The target was a DUF2693 domain-containing protein from Bacteroides, with this sequence: MKKTMKNDSCLTVSRRAAIIRQDAEENYGTLLTLGESMRRAYQVEELIDQMRWDNADFCLQRTDGTCLSITGTLTEYEHYFGRPYYENPSNRFLPYYDVHCRKWLTCRVAGIVFGSSVKKN

The starting binder was a nanobody of 125 residues: EVQLVESGGGLVQPGGSLTLSCAASGFTFSISTMAWYRQAPGKKRELVAGIKSSGDTKYMDSVKGRFTISRDNAKNSVYLQMNSLRAEDTAVYYCATYEWSRGGGRLDWTPKRLWGQGTLVTVSS

Here is the predicted structure of the unmutated complex.
Amino acid sequence: MKKTMKNDSCLTVSRRAAIIRQDAEENYGTLLTLGESMRRAYQVEELIDQMRWDNADFCLQRTDGTCLSITGTLTEYEHYFGRPYYENPSNRFLPYYDVHCRKWLTCRVAGIVFGSSVKKN
Amino acid sequence: EVQLVESGGGLVQPGGSLTLSCAASGFTFSISTMAWYRQAPGKKRELVAGIKSSGDTKYMDSVKGRFTISRDNAKNSVYLQMNSLRAEDTAVYYCATYEWSRGGGRLDWTPKRLWGQGTLVTVSS
């Protein structure tokens, strides 16, 4: 049976999932299963990939349970910082350029809300 | 100040090929991410392909294996080789960058998607 050449990918996603699981408990009081943390980790990696090439819309959970809508991008990272963006799955924080606020910000990766967890007000 | 000028569009038969070119000026091309977008009538503009200064590329799924983006930093140019063209590839194609405006004479960290005028590709069925 051929060994998958995605071992580094799988390790990267697993590391991000562990960071998300730990940070969700510590900073949002949320106990995630391993499967939930893995799913969020994949969604974060998809978001980063989208932001590397275009704008992306996502929501950030606040401590009061409400969501802040963000349009963010990483396409200008290299221009602003003079070097390529290097993804670090061990980092609890994700930098992004906020298109509407017109500045670079960071967010907690565990605070990014995907899909069905977004409440409509 | 910043200029992106597309060329190479035209009428082509299904299965045919075209090469689009984009000449860029007014910004530091060699460290910029460049892209091709397209817009068909009544549809939103969509990313077709992108290329970073590192050489990393991205393609929309429907064009993978048929289109190739490339850049020439000495000529400040980006290219889109389009092969095996289909009717659904008919659109106006735009060269794009996400770059800073310096038109006011001061460095301005303004996040702005910059577009060329577009070049029409028609694939006749």
């Amino acid at each position: 049976m051929k060994k998958t050449m995605k071992n580094d990918s799988c390790l990267t996603v697993s590391r991000r999932a562990a960071i998300i699981r730990q940070d969700a408990e510590e900073n949002y009081g949320t106990l995630l299963t391993l499967g939930e943390s893995m799913r969020r980790a994949y969604q974060v990696e998809e978001l980063i990939d989208q932001m590397r090439w275009d704008n992306a819309d996502f929501c950030l959970q606040r401590t009061d349970g409400t969501c802040l809508s963000i349009t963010g991008t990483l396409t200008e990272y290299e221009h602003y910082f003079g070097r390529p963006y290097y993804e670090n799955p061990s980092n609890r924080f994700l930098p992004y350029y906020d298109v509407h606020c017109r500045k670079w910000l960071t967010c907690r990766v565990a605070g990014i809300v995907f899909g069905s967890s977004v409440k409509k007000n | 100040e910043v200029q992106l000028v597309e060329s190479g569009g035209g009428l082509v038969q299904p299965g045919g090929s075209l090469t689009l070119s984009c000449a860029a000026s007014g910004f530091t091309f060699s460290i910029s991410t460049m892209a091709w977008y397209r817009q068909a009538p009544g549809k939103k503009r969509e990313l077709v392909a992108g290329i970073k200064s590192s050489g990393d590329t991205k393609y929309m799924d429907s064009v993978k294996g048929r289109f190739t983006i490339s850049r020439d930093n000495a000529k400040n140019s980006v290219y889109l080789q389009m092969n095996s063209l289909r009717a659904e590839d008919t659109a106006v194609y735009y060269c794009a960058t996400y770059e800073w405006s310096r038109g006011g004479g001061r460095l301005d960290w303004t996040p702005k998607r910059l577009w060329g005028q577009g070049t029409l590709v028609t694939v006749s069925s």

Residues are numbered sequentially along each chain, not by an antibody scheme. All structures and binding effects here were computed, not measured.

On one side of the site, the binder's Thr33 in CDR1 and Lys52 and Lys58 in CDR2 gathered around target Trp53, while binder Tyr37 and Arg113 made polar contacts with target Asp54. On the other, CDR3 covered a surface rich in aromatic rings, including target His79, Tyr80, Tyr97 and Trp104. Each round modified the best design so far, the incumbent.

## Round 1: K52D and D108P

Carrying K52D and D108P, the modelled complex appeared less stable than the starting one. Binder Lys52 had lain against target Arg52 and Trp53 and hydrogen-bonded to the Arg52 backbone, whereas binder Asp108 had no steady contact. Aspartate is short and cannot donate that bond, a possible cause, but the variant could not be placed reliably.

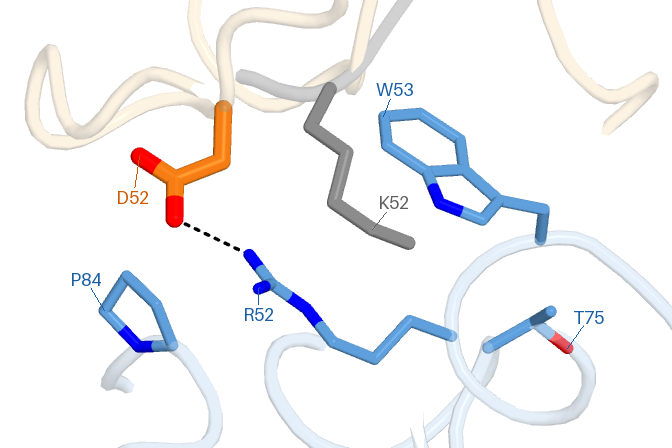
K52D is shown with the old side chain in gray, the new in orange, and target residues including Arg52 and Trp53 in blue. Dashes in these pictures mark polar contacts in a single prediction; the text goes by what most predictions agree on, which may be fewer bonds.

## Round 2: K52T and Y98F

Against the target, K52T and Y98F made for a worse predicted binder. Threonine lacks the reach of binder Lys52, and phenylalanine removed the hydroxyl of binder Tyr98, which had rested on the polar target residues Thr73, Thr75 and Glu76. With no dependable pose, either could have been responsible.

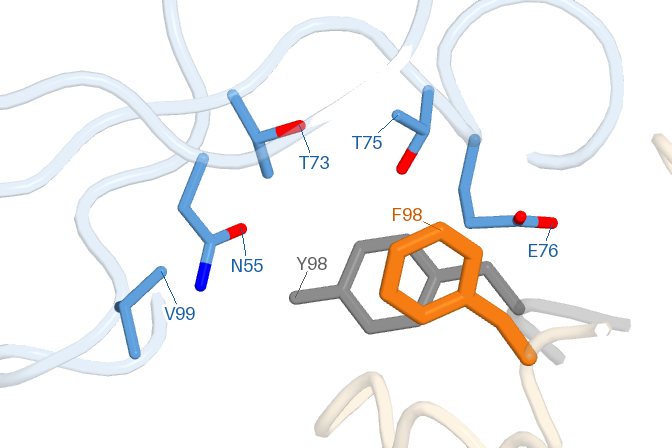
Y98F is shown with target Asn55, Thr73, Thr75 and Glu76.

## Round 3: D56Y and E99D

Our model suggested that D56Y with E99D hindered recognition of the target. Binder Asp56 had only grazed target Arg52 and Trp53, and binder Glu99 had no consistent partner. The variant's position was uncertain, and these sparse contacts did not explain the loss.

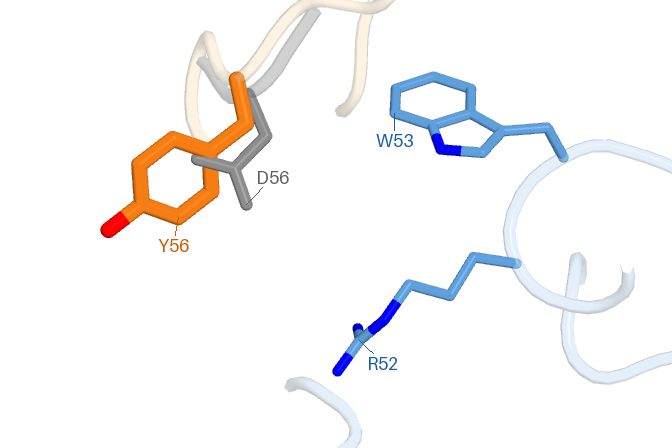
D56Y is shown beside target Arg52 and Trp53.

## Round 4: S53T and W100F

Swapping in S53T and W100F was predicted to leave a weaker binder. Binder Ser53 had no regular contact, but binder Trp100 had touched target Glu76, His79 and Tyr80 and hydrogen-bonded to His79. Phenylalanine cannot make that bond, though without a credible pose the cause remained open.

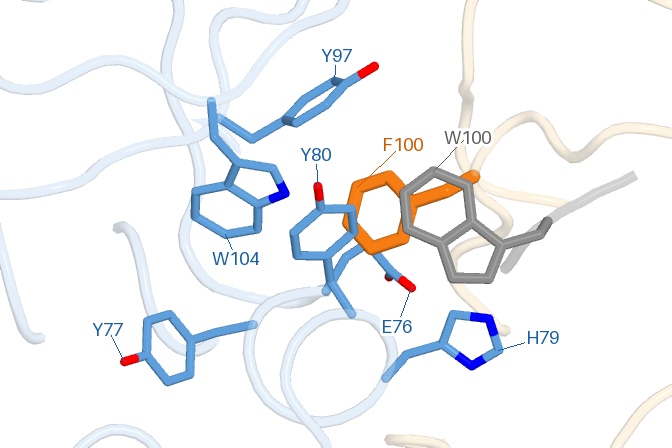
W100F is laid onto the earlier pose, near target Glu76, His79 and Tyr80.

## Round 5: G50Y and W109Y

With G50Y and W109Y, the computed complex appeared less stable than the incumbent's. Binder Gly50 had just brushed target Trp53, while binder Trp109 had leaned on target Tyr80 and Trp104. A ring in place of glycine may have crowded CDR2, but no clear arrangement emerged.

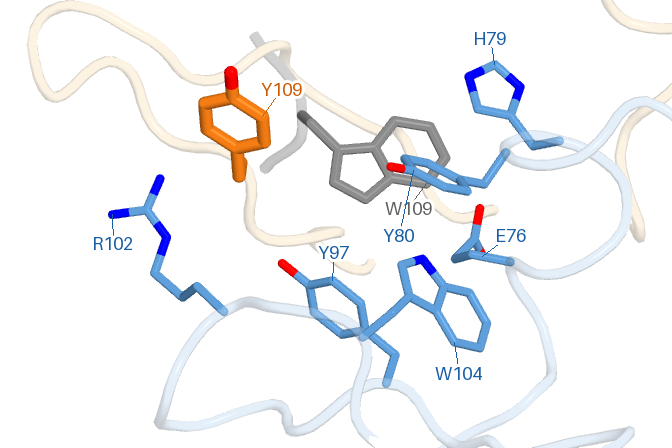
W109Y is overlaid on the earlier pose, with target Tyr80, Tyr97 and Trp104.

## Round 6: Y98N and P111W

Y98N and P111W made for an essentially unchanged binder in the prediction. Binder Asn98 gave up tyrosine's packing on target Thr73 and Thr75 but hydrogen-bonded to Thr75 and Glu76. Binder Trp111 kept proline's contact with target Tyr97 and also reached Thr73 and Glu76. Gains and losses may have cancelled, and the starting design remained the incumbent.

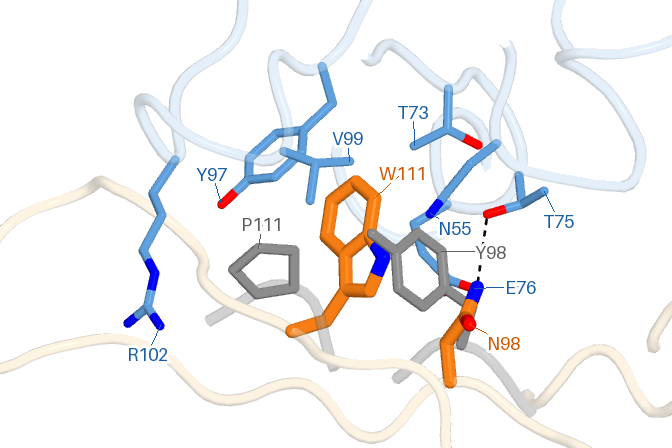
Y98N and P111W are shown with target Thr73, Thr75, Glu76 and Tyr97.

## Round 7: T33R and W109S

The model suggested that T33R with W109S impaired recognition. A long, charged arginine replaced binder Thr33 beside target Trp53, and serine removed the binder ring that had met target Tyr80 and Trp104. Either might have disturbed packing, but the new contacts could not be established.

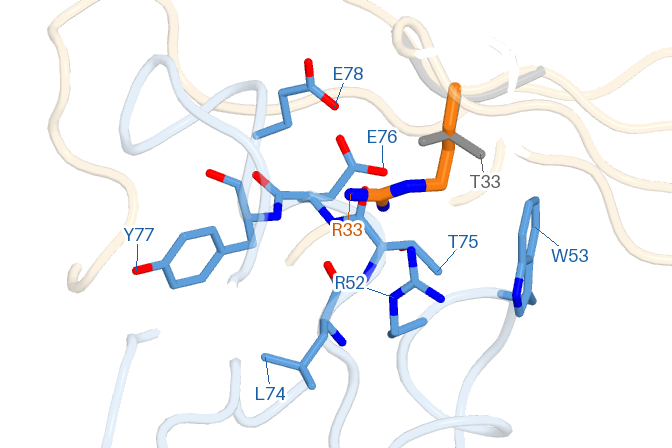
T33R is laid onto the earlier pose, near target Arg52, Trp53 and Thr75.

## Round 8: W109V and P111I

Swapping in W109V and P111I was predicted to give a stronger binder. Binder Val109 still touched target Tyr80, though not Trp104. Binder Ile111 kept proline's contact with target Tyr97, added Glu76 and Trp104, and formed a backbone hydrogen bond to Tyr97. Binder Tyr98 lost target Thr73.

Replacing proline frees a backbone NH and relaxes the chain, which may have let CDR3 settle against the aromatic surface. Neither substitution was tested alone, and both entered the incumbent.

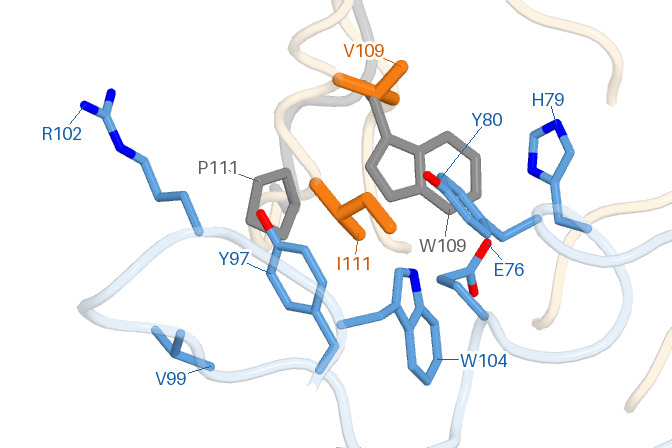
W109V and P111I are shown with target Glu76, Tyr80, Tyr97 and Trp104.

## Round 9: D56E

Carrying D56E, the modelled complex appeared more stable than the incumbent's. Where aspartate had scarcely reached, binder Glu56 formed a salt bridge with target Arg52 and packed against Trp53. One extra methylene probably brought the same charge within range. Binder Thr33 regained contact with target Trp53, while binder Ile111 lost target Trp104. The substitution was kept.

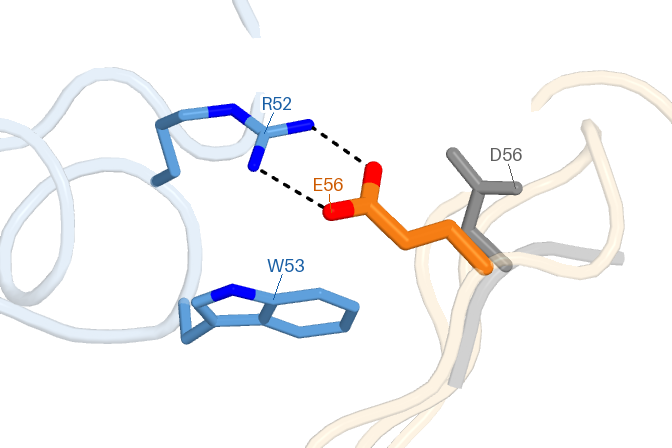
D56E is shown with target Arg52 and Trp53.

## Round 10: G50E and V109L

Against the target, G50E and V109L made for a far worse predicted binder. In the incumbent, binder Val109 made a backbone hydrogen bond to target Tyr97, which leucine could in principle preserve. New bulk and charge at binder position 50, near target Trp53, seemed the likelier problem, although no trustworthy pose was found.

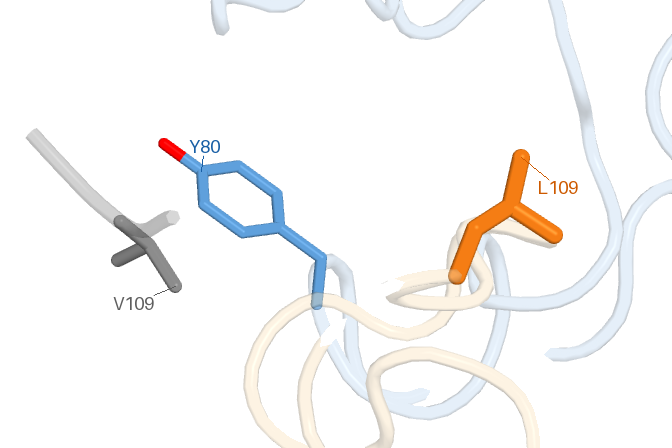
V109L is overlaid on the earlier pose beside target Tyr80.

## Round 11: K58I and R113Y

Our model suggested that K58I with R113Y severely hindered recognition. Binder Lys58 and Arg113 had formed salt bridges with target Asp49 and Asp54, respectively. Neutral replacements could sustain neither, which plausibly explained why the variant found no convincing fit.

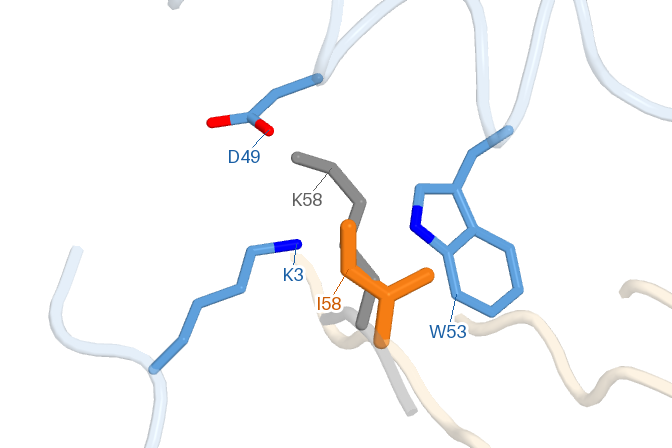
K58I is shown with target Lys3, Asp49 and Trp53.

## Round 12: K52D and V109W

Swapping in K52D and V109W was expected to leave a much weaker binder. Binder Lys52 sat near the like charge of target Arg52, so an acid might seem suitable, yet it sacrificed the hydrogen bond to that residue's backbone. Restoring tryptophan at binder position 109 may also have strained the loop near target Tyr97. The resulting geometry was unresolved.

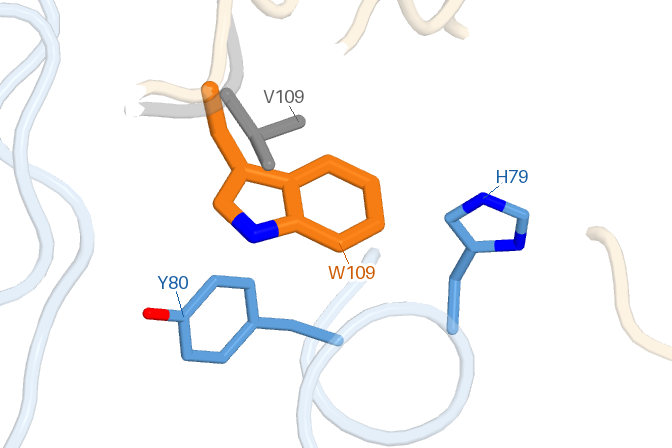
V109W is shown with target His79 and Tyr80.

## Round 13: G50A and R113T

With G50A and R113T, the computed complex appeared far less stable than the incumbent's. Alanine added only a methyl group near target Trp53, while threonine removed the charge that paired with target Asp54. Lacking a reliable pose, the model could not distinguish crowding from a lost salt bridge.

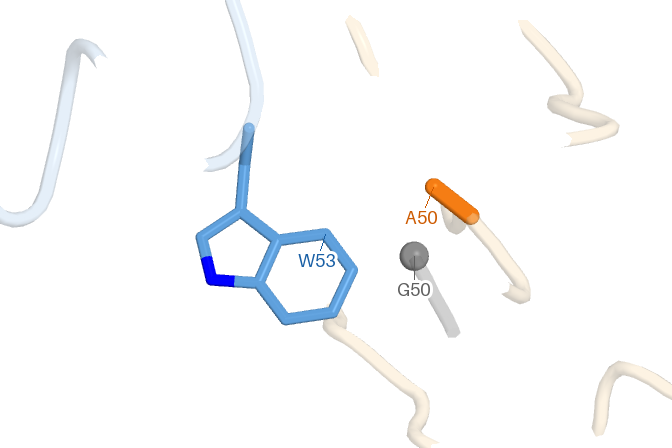
G50A is shown beside target Trp53.

## Round 14: G50R and L107I

G50R and L107I made for a much poorer binder in the prediction. Binder Gly50 and Leu107 had only skimmed target Trp53 and Tyr80, respectively. Arginine was the more drastic change and perhaps lacked room, but the variant's placement was too uncertain to tell.

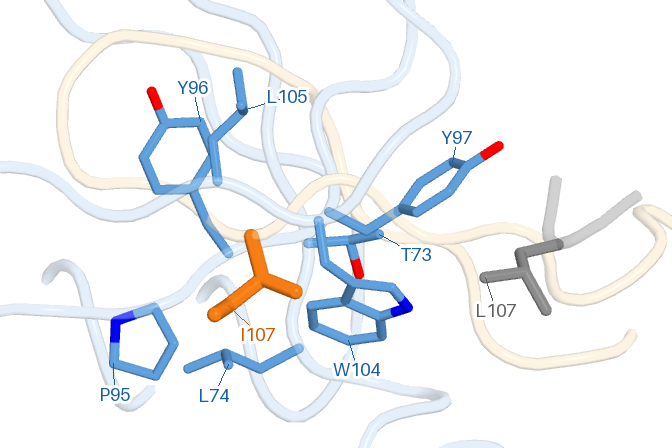
L107I is laid onto the earlier pose, with target residues including Tyr97 and Trp104.

## Round 15: G50P and Y98N

The model suggested that G50P with Y98N greatly impaired recognition. Binder Tyr98 had hydrogen-bonded to target Asn55 and rested on Thr75 and Glu76; the new contacts could not be assigned. Since Y98N had been tolerated alongside P111W, suspicion fell on proline distorting the backbone at position 50.

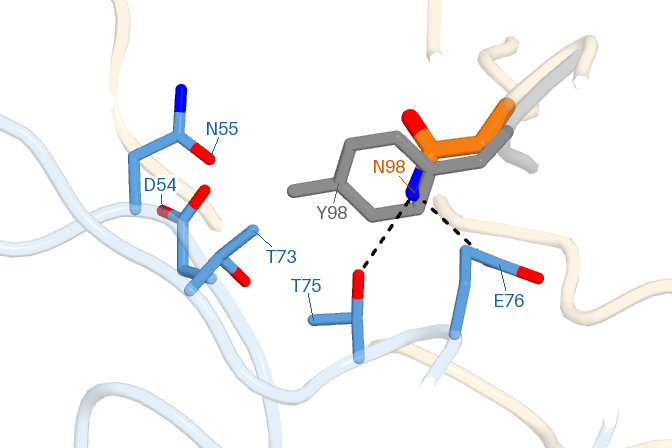
Y98N is shown with target Asn55, Thr75 and Glu76.

## Round 16: I31W and G50F

Introducing I31W and G50F was predicted to leave a far weaker binder. Binder Ile31 in CDR1 had touched target His79, and binder Gly50 lay near target Trp53. Either large ring might have obstructed the approach, and no well-defined pose resulted.

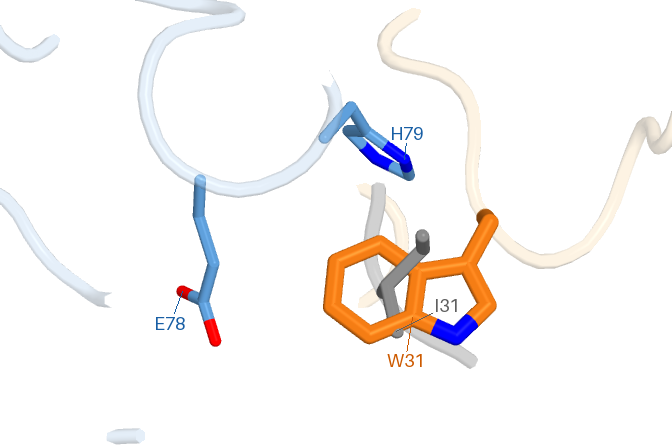
I31W is shown with target Glu78 and His79.

## Round 17: W100L and L107R

Carrying W100L and L107R, the modelled complex appeared more stable than the incumbent's. Binder Leu100 retained packing on target His79 and Tyr80 but gave up tryptophan's hydrogen bonds to Glu76 and His79. Binder Arg107 had no steady partner, where leucine had grazed target Tyr80.

Elsewhere, the binder's own Arg102 met target Tyr80, and binder Ile111 recovered target Trp104. CDR3 may have reseated as a whole, though neither substitution could be credited alone. Both were kept.

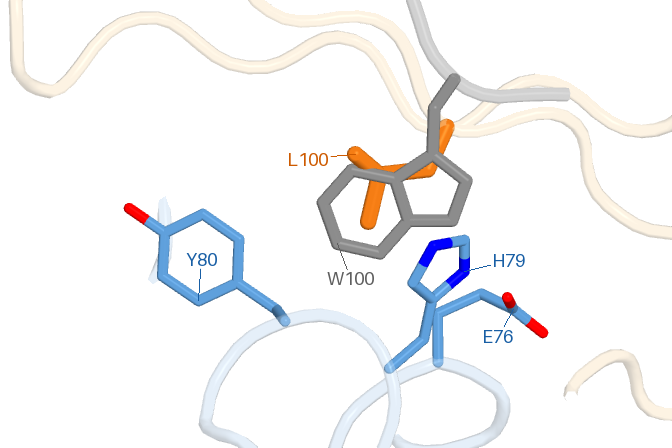
W100L is shown with target Glu76, His79 and Tyr80.

## Round 18: T33L and K58Y

Against the target, T33L and K58Y made for a far worse predicted binder. Both new side chains still touched target Trp53, now joined by binder Leu47, and binder Leu33 also reached target Thr75. However, the salt bridge to target Asp49 vanished, as did the packing of binder Lys52 on target Arg52 and binder Arg102 on target Tyr80. Extra hydrophobic contact apparently did not compensate.

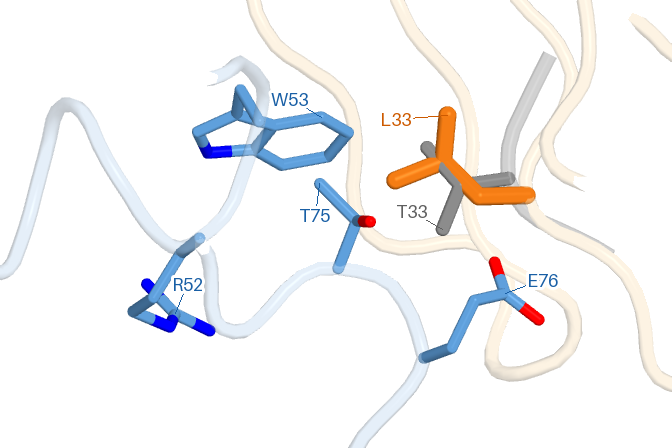
T33L is shown with target Arg52, Trp53, Thr75 and Glu76.

## What the predictions favored

The best design came from round 17 and carried D56E, W100L, L107R, W109V and P111I. It was predicted to bind far better than the start, with moderate confidence in its interface.

Its sequence was: EVQLVESGGGLVQPGGSLTLSCAASGFTFSISTMAWYRQAPGKKRELVAGIKSSGETKYMDSVKGRFTISRDNAKNSVYLQMNSLRAEDTAVYYCATYELSRGGGRRDVTIKRLWGQGTLVTVSS

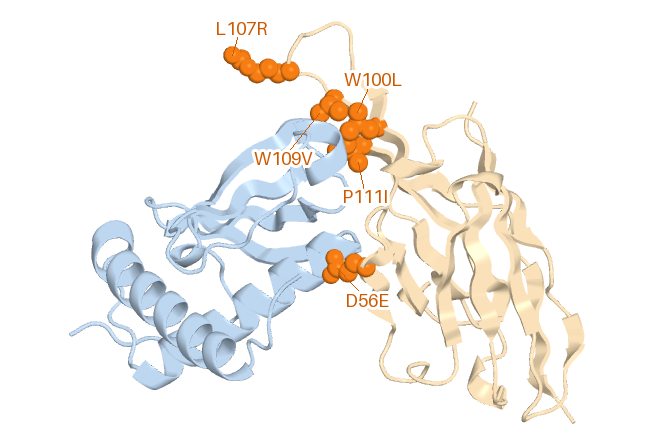
The final complex is shown with the target in pale blue, the binder in pale orange, and side chains that differ from the start as orange spheres.

Around target Trp53, the predictions favored a compact binder Thr33 and long, charged binder side chains: Lys52 for the target's Arg52 backbone, Glu56 for that arginine's charge, and Lys58 for target Asp49. Binder Tyr37 and Arg113 held target Asp54. Only Glu56 had its benefit isolated.

Against target His79, Tyr80, Tyr97 and Trp104, they favored aliphatic binder residues in combination, namely Ile31, Leu100, Val109 and Ile111, with backbone hydrogen bonds from the last two to Tyr97. Binder Tyr98 supplied a ring and a hydroxyl for the polar patch at target Asn55, Thr75 and Glu76.

The predictions disfavored every variant that replaced binder Gly50, Lys52, Lys58 or Arg113. Each carried a second substitution, so the lesson is an inference: avoid adding a side chain at position 50 or giving up those three positive charges.